Side-chain swaps in a minibinder against a Spirochaetales DUF4404 protein

The target, a DUF4404 family protein from a Spirochaetales bacterium (possibly one domain of it): MIQNSLIQNTIHDLEAKIQTSENLSVAQRADLLILVKSLSSEVEQLAVTHQEDAGSIADFAQVTTKQVLRTQQNPALLKASVNALETSVEKFEASHPSLTQAVNTFCNYLSGMGI

The starting binder, 69 residues long: SEEEERMRELKRRLRRLIREYRRYLRRYNRVRRRAKKKPTPEDAEELIELARIMQIILLEILKTVIEIL

Computed backbone of the complex, before any changes:
């Protein structure tokens, strides 16, 4: 939410810096712009899903904890809560792999530049 | 010179941040795989926290690159 907004604004500042920097070759500028635009796209997509998916994990973790801590456990309710938690983890995970790959690709490029 | 020293410090900071990001990513993936097999509330909450930490490190990486360029 607010964290994604800060990251997105910083990505836009970086894009502007890449456009104006005199320390980059023509090829480096082009490559970095492609990578930064990819990062921007992935951060935007994460912002759409992140709050809801993280909220679902928190909700179902709380429900599952309550079922585990009951003095008399209800096996059906515990199983249902664990299944819901599993589903929410899978949903949250599905929204993150593209971003982490884009970050790694960006970082690899920086390393190859000798940074 | 002072500018050269500052640039070396920024580059060291960037390399450290990248190593930290990747360390947290490896831990994230281990917890994620464990949570998919048999989710616990503790593992699920750890995934959220690790994702938040990785976003904070990403922000610092971006800021540091801006200063280097």
């Amino acid at each position: 939410m607010i964290q994604n907004s800060l990251i997105q604004n910083t990505i836009h500042d970086l894009e502007a810096k890449i456009q104006t920097s005199e320390n980059l070759s023509v090829a480096q500028r082009a490559d970095l712009l492609i990578l930064v635009k990819s990062l921007s796209s992935e951060v935007e997509q994460l912002a759409v899903t992140h709050q809801e998916d993280a909220g679902s994990i928190a909700d179902f973790a709380q429900v599952t904890t309550k079922q585990v801590l009951r003095t008399q456990q209800n096996p059906a309710l515990l199983k249902a809560s664990v299944n819901a938690l599993e589903t929410s983890v899978e949903k949250f995970e599905a929204s993150h792999p593209s971003l982490t790959q884009a970050v790694n690709t960006f970082c690899n490029y920086l390393s190859g530049m000798g940074i | 010179s002072e500018e050269e020293e500052r640039m070396r410090e920024l580059k060291r900071r960037l390399r450290r941040l990248i190593r930290e990001y990747r360390r947290y990513l490896r831990r994230y993936n281990r917890v994620r795989r464990r949570a998919k097999k048999k989710p616990t509330p503790e593992d699920a909450e750890e995934l959220i926290e690790l994702a938040r930490i990785m976003q904070i490190i990403l922000l610092e990486i971006l800021k540091t690159v801006i200063e280097i360029l």

The site was mostly helical, and the binder covered it with two helices joined by a loop. Its first helix ran along the target from Ile115 past Asn108, Asn104 and Thr100 to Glu93, and its loop lay on target Leu85 and Glu86. Its second helix crossed target Ala61, Ile57 and Phe92, then followed the stretch from Leu6 to Lys17.

All structures and effects here were computed, with each outcome decided by a prediction rather than an assay. Each mutant was built on, and compared with, the best design so far, which I call the working design. Swaps always refer to binder residues.

Taken on its own, Gln55Glu appeared binding-neutral in the prediction. In the binder's second helix, Gln55 had packed against target Ile7. The similarly sized but charged glutamate only grazed target Met1, Ile2 and Ile7, while binder Ile56 picked up target Ile2. The small loss and gain may have cancelled, and the starting binder remained the working design.

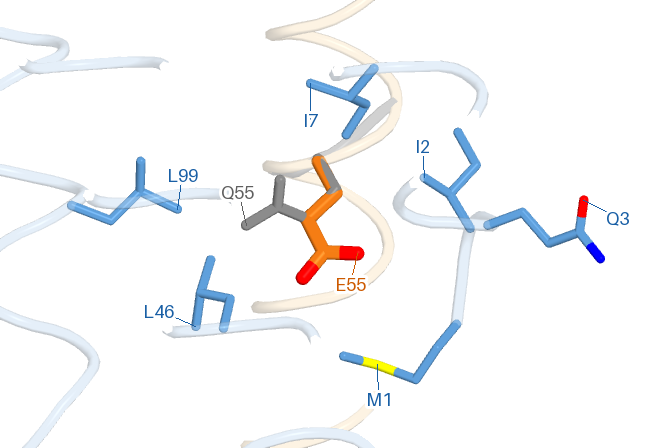
Gln55Glu near target Met1, Ile2 and Ile7, with the old side chain gray, the new one orange and target residues blue. The close-ups each come from a single predicted structure, whose polar contacts are dashed; a bond that most other predictions lack is treated as absent in the text.

For binding to the target, Leu14Tyr + Gln55Asn + Ile61Val + Leu69Ile was predicted to be very harmful. Binder Tyr14 added target Leu110 to its Ile115 contact, Asn55 stayed on target Ile7, and Val61 lost an already faint contact. Binder Ile69 kept the terminal contacts and added target Ile18. Elsewhere, binder Ile66 gained a backbone hydrogen bond to target Lys17, but Arg22 lost its bond to target Asn104 and Val65 left target Leu14. No single swap could be blamed from this mutant.

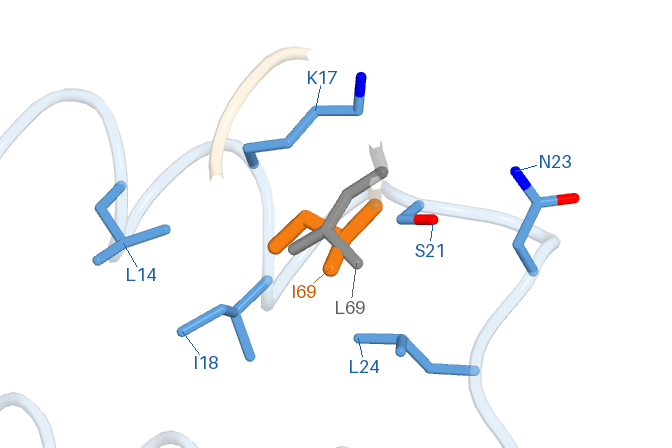
Leu69Ile beside target Lys17, Ile18, Ser21, Asn23 and Leu24.

With Leu25Tyr, the binder was expected to bind less tightly. This first-helix position packed on target Thr100 with either side chain. Farther away, binder Ala44 gained target Ile57 and Leu47 gained target Phe92, while Pro41 lost target Thr64. The larger ring had found no new partner of its own and may have shifted the binder's seating.

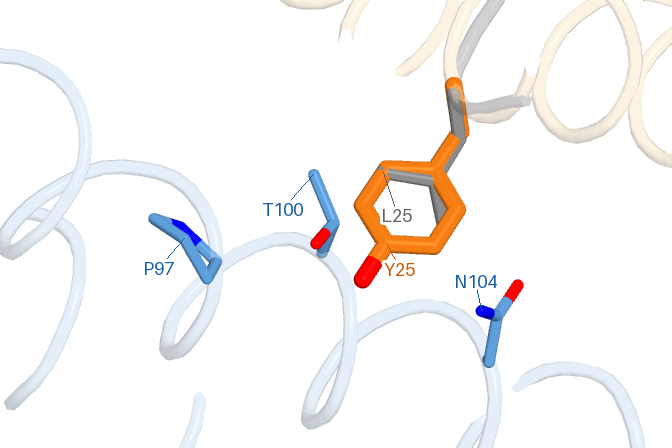
Leu25Tyr with target Pro97, Thr100 and Asn104.

By itself, Arg52Asp appeared neutral for predicted binding. Arg52, in the binder's second helix, had no lasting partner on the target. The shorter aspartate packed against target Met1 and hydrogen-bonded to His50, and binder Gln55 reached target Ile2. Contacts around a chain end may be too mobile to add much, and the swap was not kept.

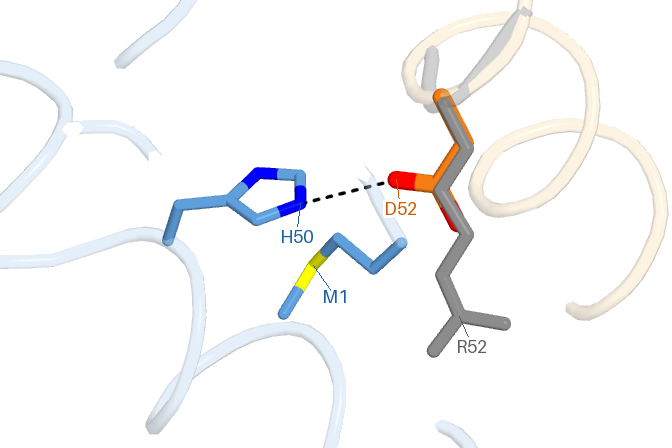
Arg52Asp with target Met1 and His50.

For modelled binding, Arg22Gln was harmful. From the first helix, binder Arg22 had hydrogen-bonded to target Asn104 and Asn108, whose amides suit arginine's long reach and multiple donors. Glutamine can also bond to amides, but here it only brushed them, which probably explained the drop. The contact with target Phe106 also passed from binder Val65 to Leu62.

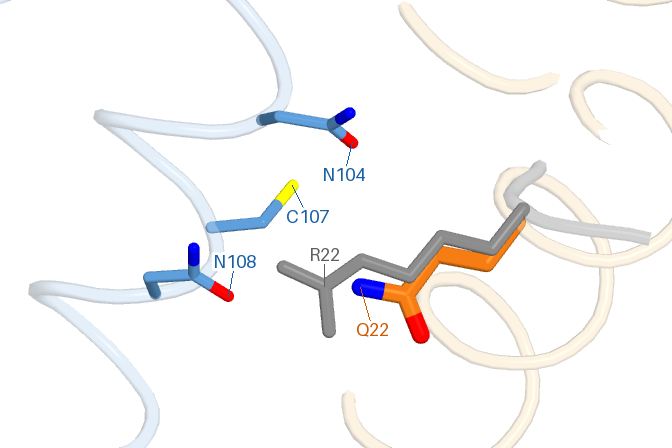
Arg22Gln facing target Asn104, Cys107 and Asn108.

With Ile18Asn + Arg22Gln + Glu45Ser + Leu59Ala, the binder was expected to bind far less tightly. The model could not place it reliably, so there were no new contacts to read. Binder Ile18 had covered target Cys107, Glu45 had rested on target Ala61, and Leu59 had packed on target Leu6, Ile7 and Thr10. Trimming those side chains or making them polar, while also disturbing Arg22's bonds, plausibly removed too much support at once.

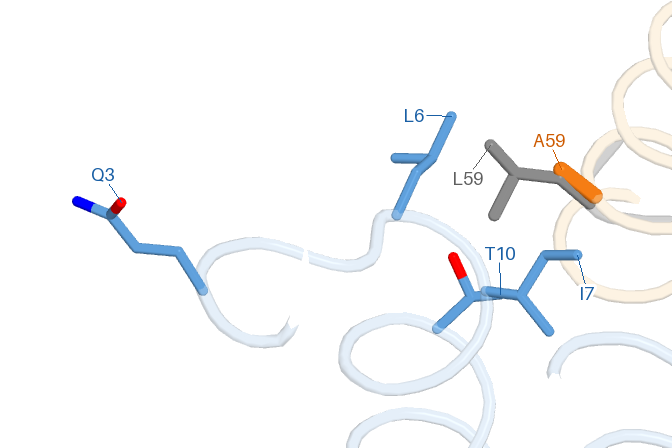
Leu59Ala beside target Gln3, Leu6, Ile7 and Thr10.

Taken together, Tyr21Trp + Arg22Leu + Glu45Ser + Leu58Ala appeared to strongly disfavor binding in the model. Again no dependable arrangement emerged. Binder Tyr21 and Leu58 had met over target Val103, one from each helix, so enlarging one and shrinking the other may have spoiled that fit. Leucine at 22 also could not make arginine's hydrogen bonds, and serine offered less surface to target Ala61. Their separate shares were unknown.

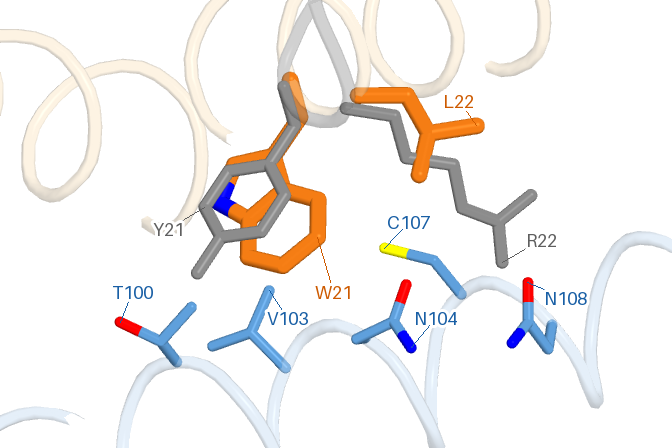
Tyr21Trp + Arg22Leu with target Val103, Asn104, Cys107 and Asn108.

For binding to the target, Leu25His + Leu62Val + Ile66Gln + Leu69Ser was computed to be very damaging. The docking was too uncertain to interpret. Besides replacing the leucine on target Thr100, this mutant thinned the binder's hydrophobic tail, where Leu62 had covered target Thr10 and Ile11, Ile66 target Asp13 and Leu14, and Leu69 target Lys17 and Leu24. Smaller or polar side chains presumably buried that strip poorly.

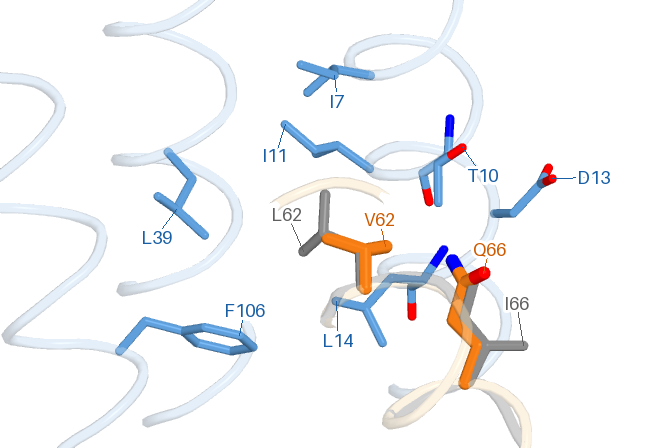
Leu62Val + Ile66Gln, laid onto the earlier design's pose, near target Thr10, Ile11, Asp13 and Leu14.

With Tyr28Trp + Leu47His + Leu59Ile + Lys63Ile, much weaker binding was expected. Binder Tyr28 had packed on target Phe92, whereas tryptophan lay against target His96 and the new His47 took up Phe92. Binder Ile59 held target Leu6 and Ile7 but lost Thr10, which position 63 only skimmed before and after. Bringing a polar histidine against phenylalanine and changing the branching at 59 were both possible costs, though neither was isolated.

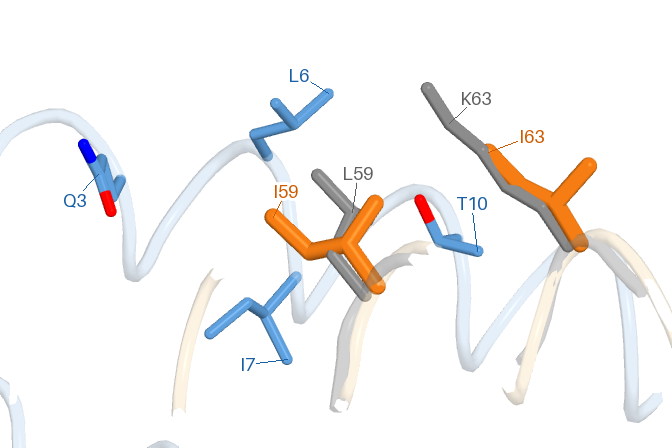
Leu59Ile + Lys63Ile with target Leu6, Ile7 and Thr10.

As a set, Arg32Lys + Gln55Glu + Ile61Val + Lys63Glu appeared to disfavor predicted binding. Binder Lys32 preserved the salt bridge to target Glu93. Glu55 traded packing on target Ile7 for glancing contacts, Val61 withdrew from a light touch on target Phe106 and Cys107, and Glu63 stayed at the fringe of target Thr10. Since Gln55Glu alone had been neutral, the other swaps or the combination probably mattered, but the contacts showed no clear cause.

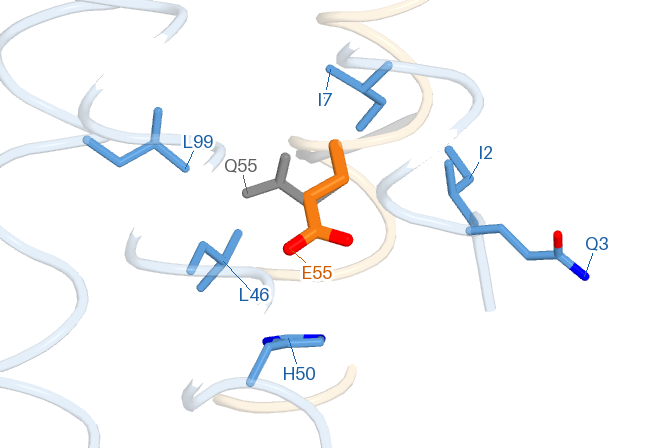
Gln55Glu among target Ile7, Leu46 and His50.

In the prediction, Pro41Glu was harmful to binding. At the start of the binder's second helix, Pro41 had nestled against target Ala61, Thr64 and Thr65, and glutamate made no consistent contact in its place. A compact, rigid ring seemed to suit these small residues better than a flexible, charged chain.

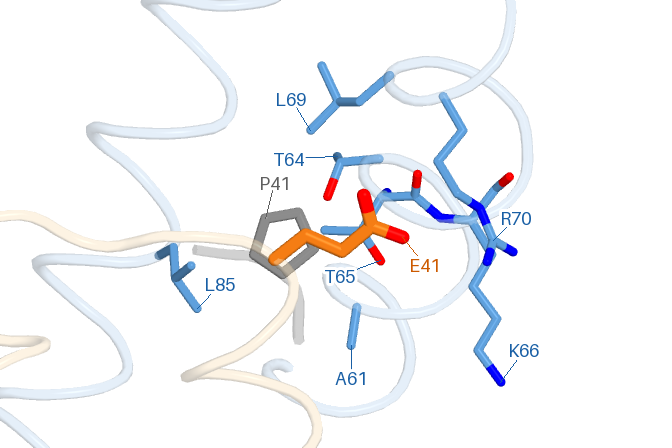
Pro41Glu near target Ala61, Thr64, Thr65 and Leu85.

With Leu14Tyr, the binder was expected to bind much less tightly. In the first helix, binder Leu14 had packed on target Ile115. Tyrosine kept that, added target Leu110 and hydrogen-bonded to the backbone of target Cys107. However, binder Arg22 lost its bond to target Asn104, Pro39 left target Leu85, and Val65 left target Phe106. The ring may have wedged the surfaces apart, and it could have accounted for much of the loss in the earlier combination containing it.

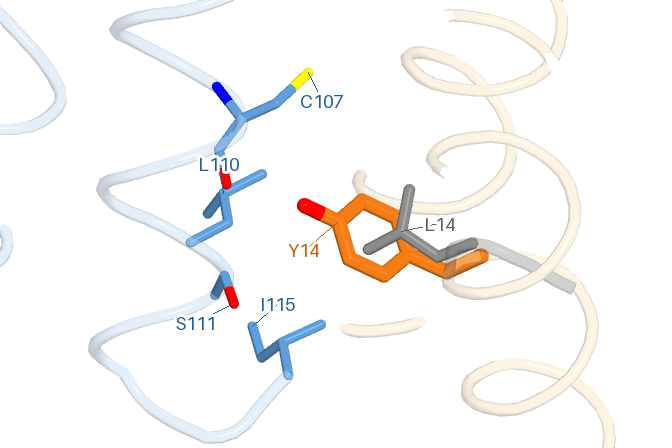
Leu14Tyr with target Cys107, Leu110, Ser111 and Ile115.

Taken alone, Arg22Leu appeared strongly unfavorable for modelled binding. Both hydrogen bonds to target Asn104 and Asn108 disappeared, leaving leucine only just in reach of Asn104. New packing of binder Lys36 on target Glu93 and Leu47 on target Phe92 did not compensate. Leucine cost more than glutamine had, consistent with these amides needing a polar partner.

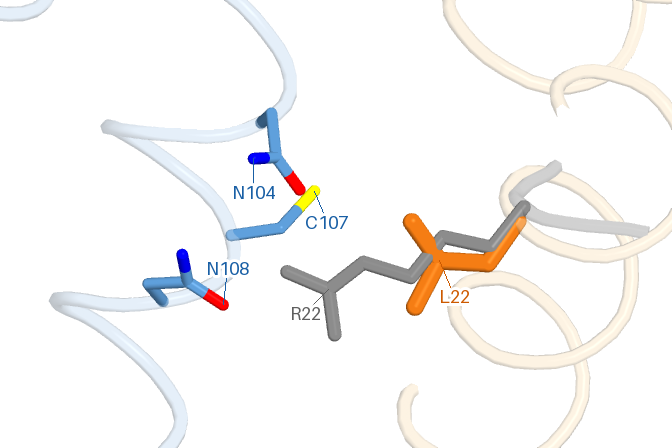
Arg22Leu opposite target Asn104, Cys107 and Asn108.

For binding to the target, Arg22Gln + Pro39Ile + Arg52Asp + Gln55Glu was predicted to be beneficial. This time binder Gln22 hydrogen-bonded to both target Asn104 and Asn108. In the loop, Ile39 took over proline's packing on target Leu85 and Glu86. Binder Asp52 touched target Met1, Glu55 moved from target Ile7 to bond with His50, and Ile48 gained target Ala58 and Phe92.

Individually, Arg22Gln had hurt and the two acidic swaps had been neutral. Pro39Ile was never tested alone, so I could not separate its effect from cooperation among the swaps. All four were carried forward as the new working design.

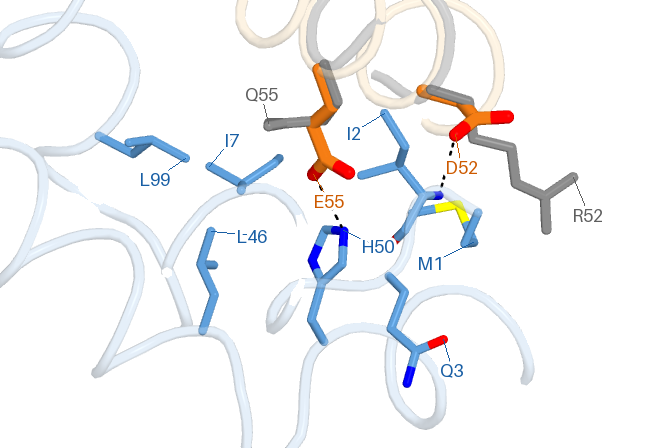
Gln55Glu + Arg52Asp with target Met1, Ile7 and His50.

With Pro41Gln, far weaker binding was expected. Binder Pro41 had now been sitting on target Ala61, Thr64 and Leu85. Glutamine kept Ala61 and hydrogen-bonded to target Thr65, but gave up the rest. Binder Ile48 also lost target Ala54, although Lys36 gained target Glu93 and Ile39 gained target Val89. Since neutral glutamine hurt as glutamate had, losing proline's shape and rigidity seemed a likelier explanation than charge.

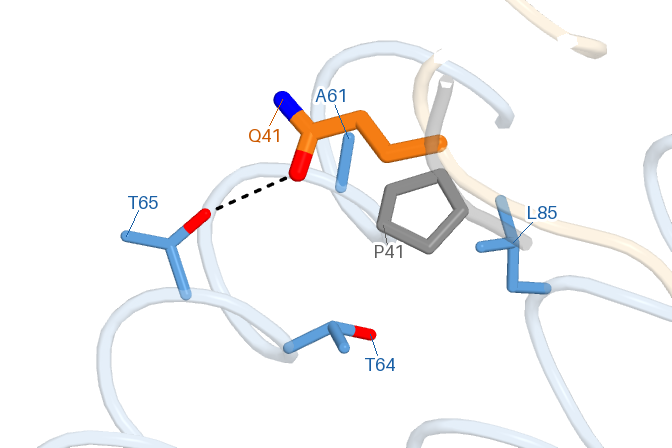
Pro41Gln with target Ala61, Thr64, Thr65 and Leu85.

On its own, Leu25Asp appeared binding-neutral in the model. Binder Leu25 had been touching target Thr100 and Asn104, and aspartate retained only Thr100. That such a chemical change cost so little suggested that leucine contributed only modestly on this polar patch. The working design kept Leu25.

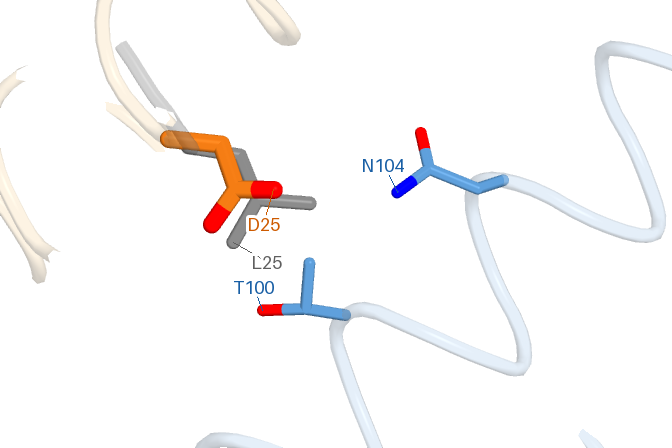
Leu25Asp beside target Thr100 and Asn104.

For computed binding, Leu25Tyr in this working design was beneficial. Where leucine had reached target Thr100 and Asn104, the ring also covered Gln101, while binder Ile39 gained target Val89 and Met54 gained target Thr100. A broad ring with a polar tip can lie well across such residues. The same swap had hurt the starting binder, so its value evidently depended on the background, perhaps because the shorter Gln22 one turn away left more room. Tyr25 joined the working design.

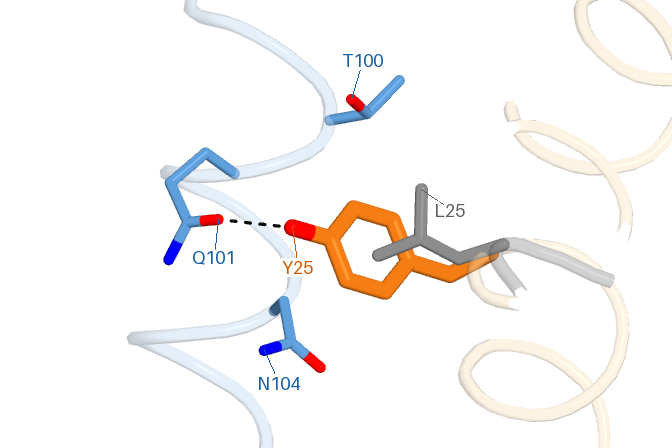
Leu25Tyr with target Thr100, Gln101 and Asn104.

With Tyr25Glu, the binder was expected to bind less tightly. Glutamate kept target Thr100 and hydrogen-bonded to Asn104, but left Gln101, and binder Gln22 lost its own bond to Asn104. Binder Lys11 and Arg15 also lost packing and a backbone bond, respectively, at target Ile115, while Tyr28 gained packing on target Glu93. Given that aspartate had matched leucine, the missing ring was a more plausible cause than the acid itself.

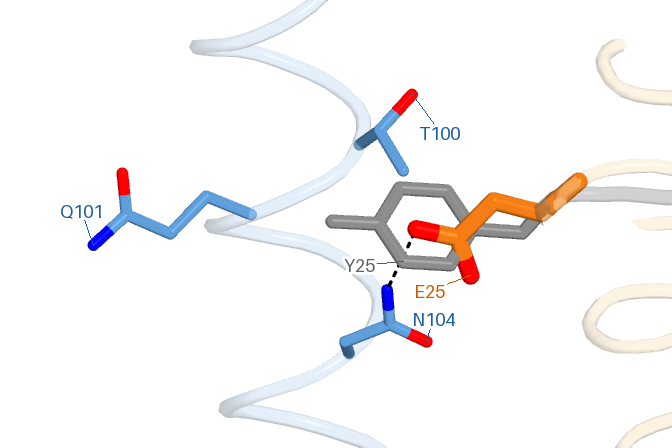
Tyr25Glu with target Thr100, Gln101 and Asn104.

Taken on its own, Glu49Asp appeared to leave predicted binding unchanged. Neither acid at this second-helix position engaged the target persistently, and the charge stayed the same. Binder Arg15 lost its bond to the backbone of target Ile115 at no apparent cost, suggesting that bond was dispensable. Glu49 was retained.

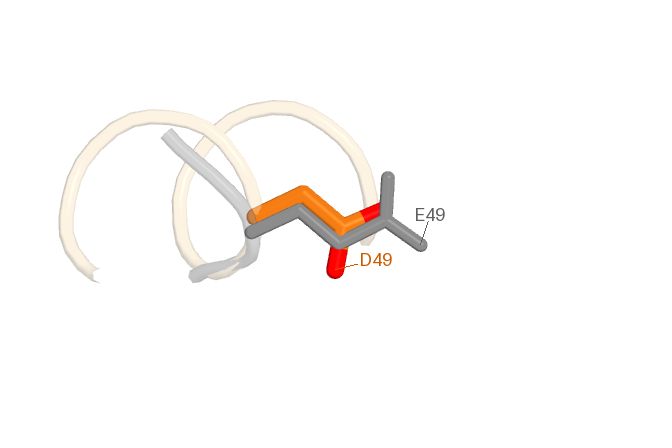
Glu49Asp, with no target residue close enough to be drawn.

The best design overall carried Arg22Gln + Leu25Tyr + Pro39Ile + Arg52Asp + Gln55Glu. It was predicted to bind far better than the start, with a confidently modelled interface.

Its sequence: SEEEERMRELKRRLRRLIREYQRYYRRYNRVRRRAKKKITPEDAEELIELADIMEIILLEILKTVIEIL

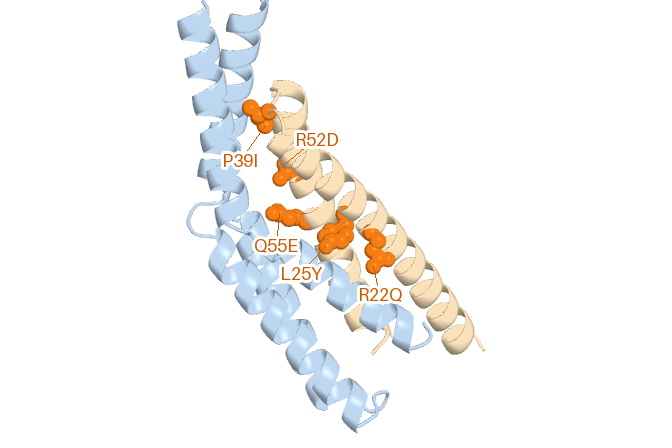
The whole final complex, with the target pale blue, the binder pale orange and side chains that differ from the start as orange spheres.

Overall, the predictions favored a close hydrophobic fit with a few well-placed polar partners. On the binder's first helix, that meant leucine at 14 against target Ile115, isoleucine at 18 on target Cys107, and a side chain at 22 that actually hydrogen-bonded to target Asn104 and Asn108. Arginine did so initially, and glutamine only alongside other swaps. Tyrosine at 25 was favored in that later background. Binder Tyr21 on target Val103, Tyr28 by target Glu93 and His96, and the Arg32 salt bridge to target Glu93 completed this face.

Around the turn, the favored design had binder Ile39 on target Leu85 and Val89, compact Pro41 on target Ala61 and Thr64, and Ile48 by target Ile57 and Phe92. Binder Leu58, Leu59, Leu62, Val65, Ile66 and Leu69 continued the hydrophobic strip, although evidence for them came only from contacts and combined swaps. Positions 49, 52 and 55 tolerated the acidic swaps tried, with Glu55 bonding to target His50.

The predictions argued against a bulky ring at binder position 14, a nonpolar residue at 22, a long polar side chain at 41, and thinning several hydrophobic contacts together. They also gave little reason to chase a new hydrogen bond at the expense of existing packing.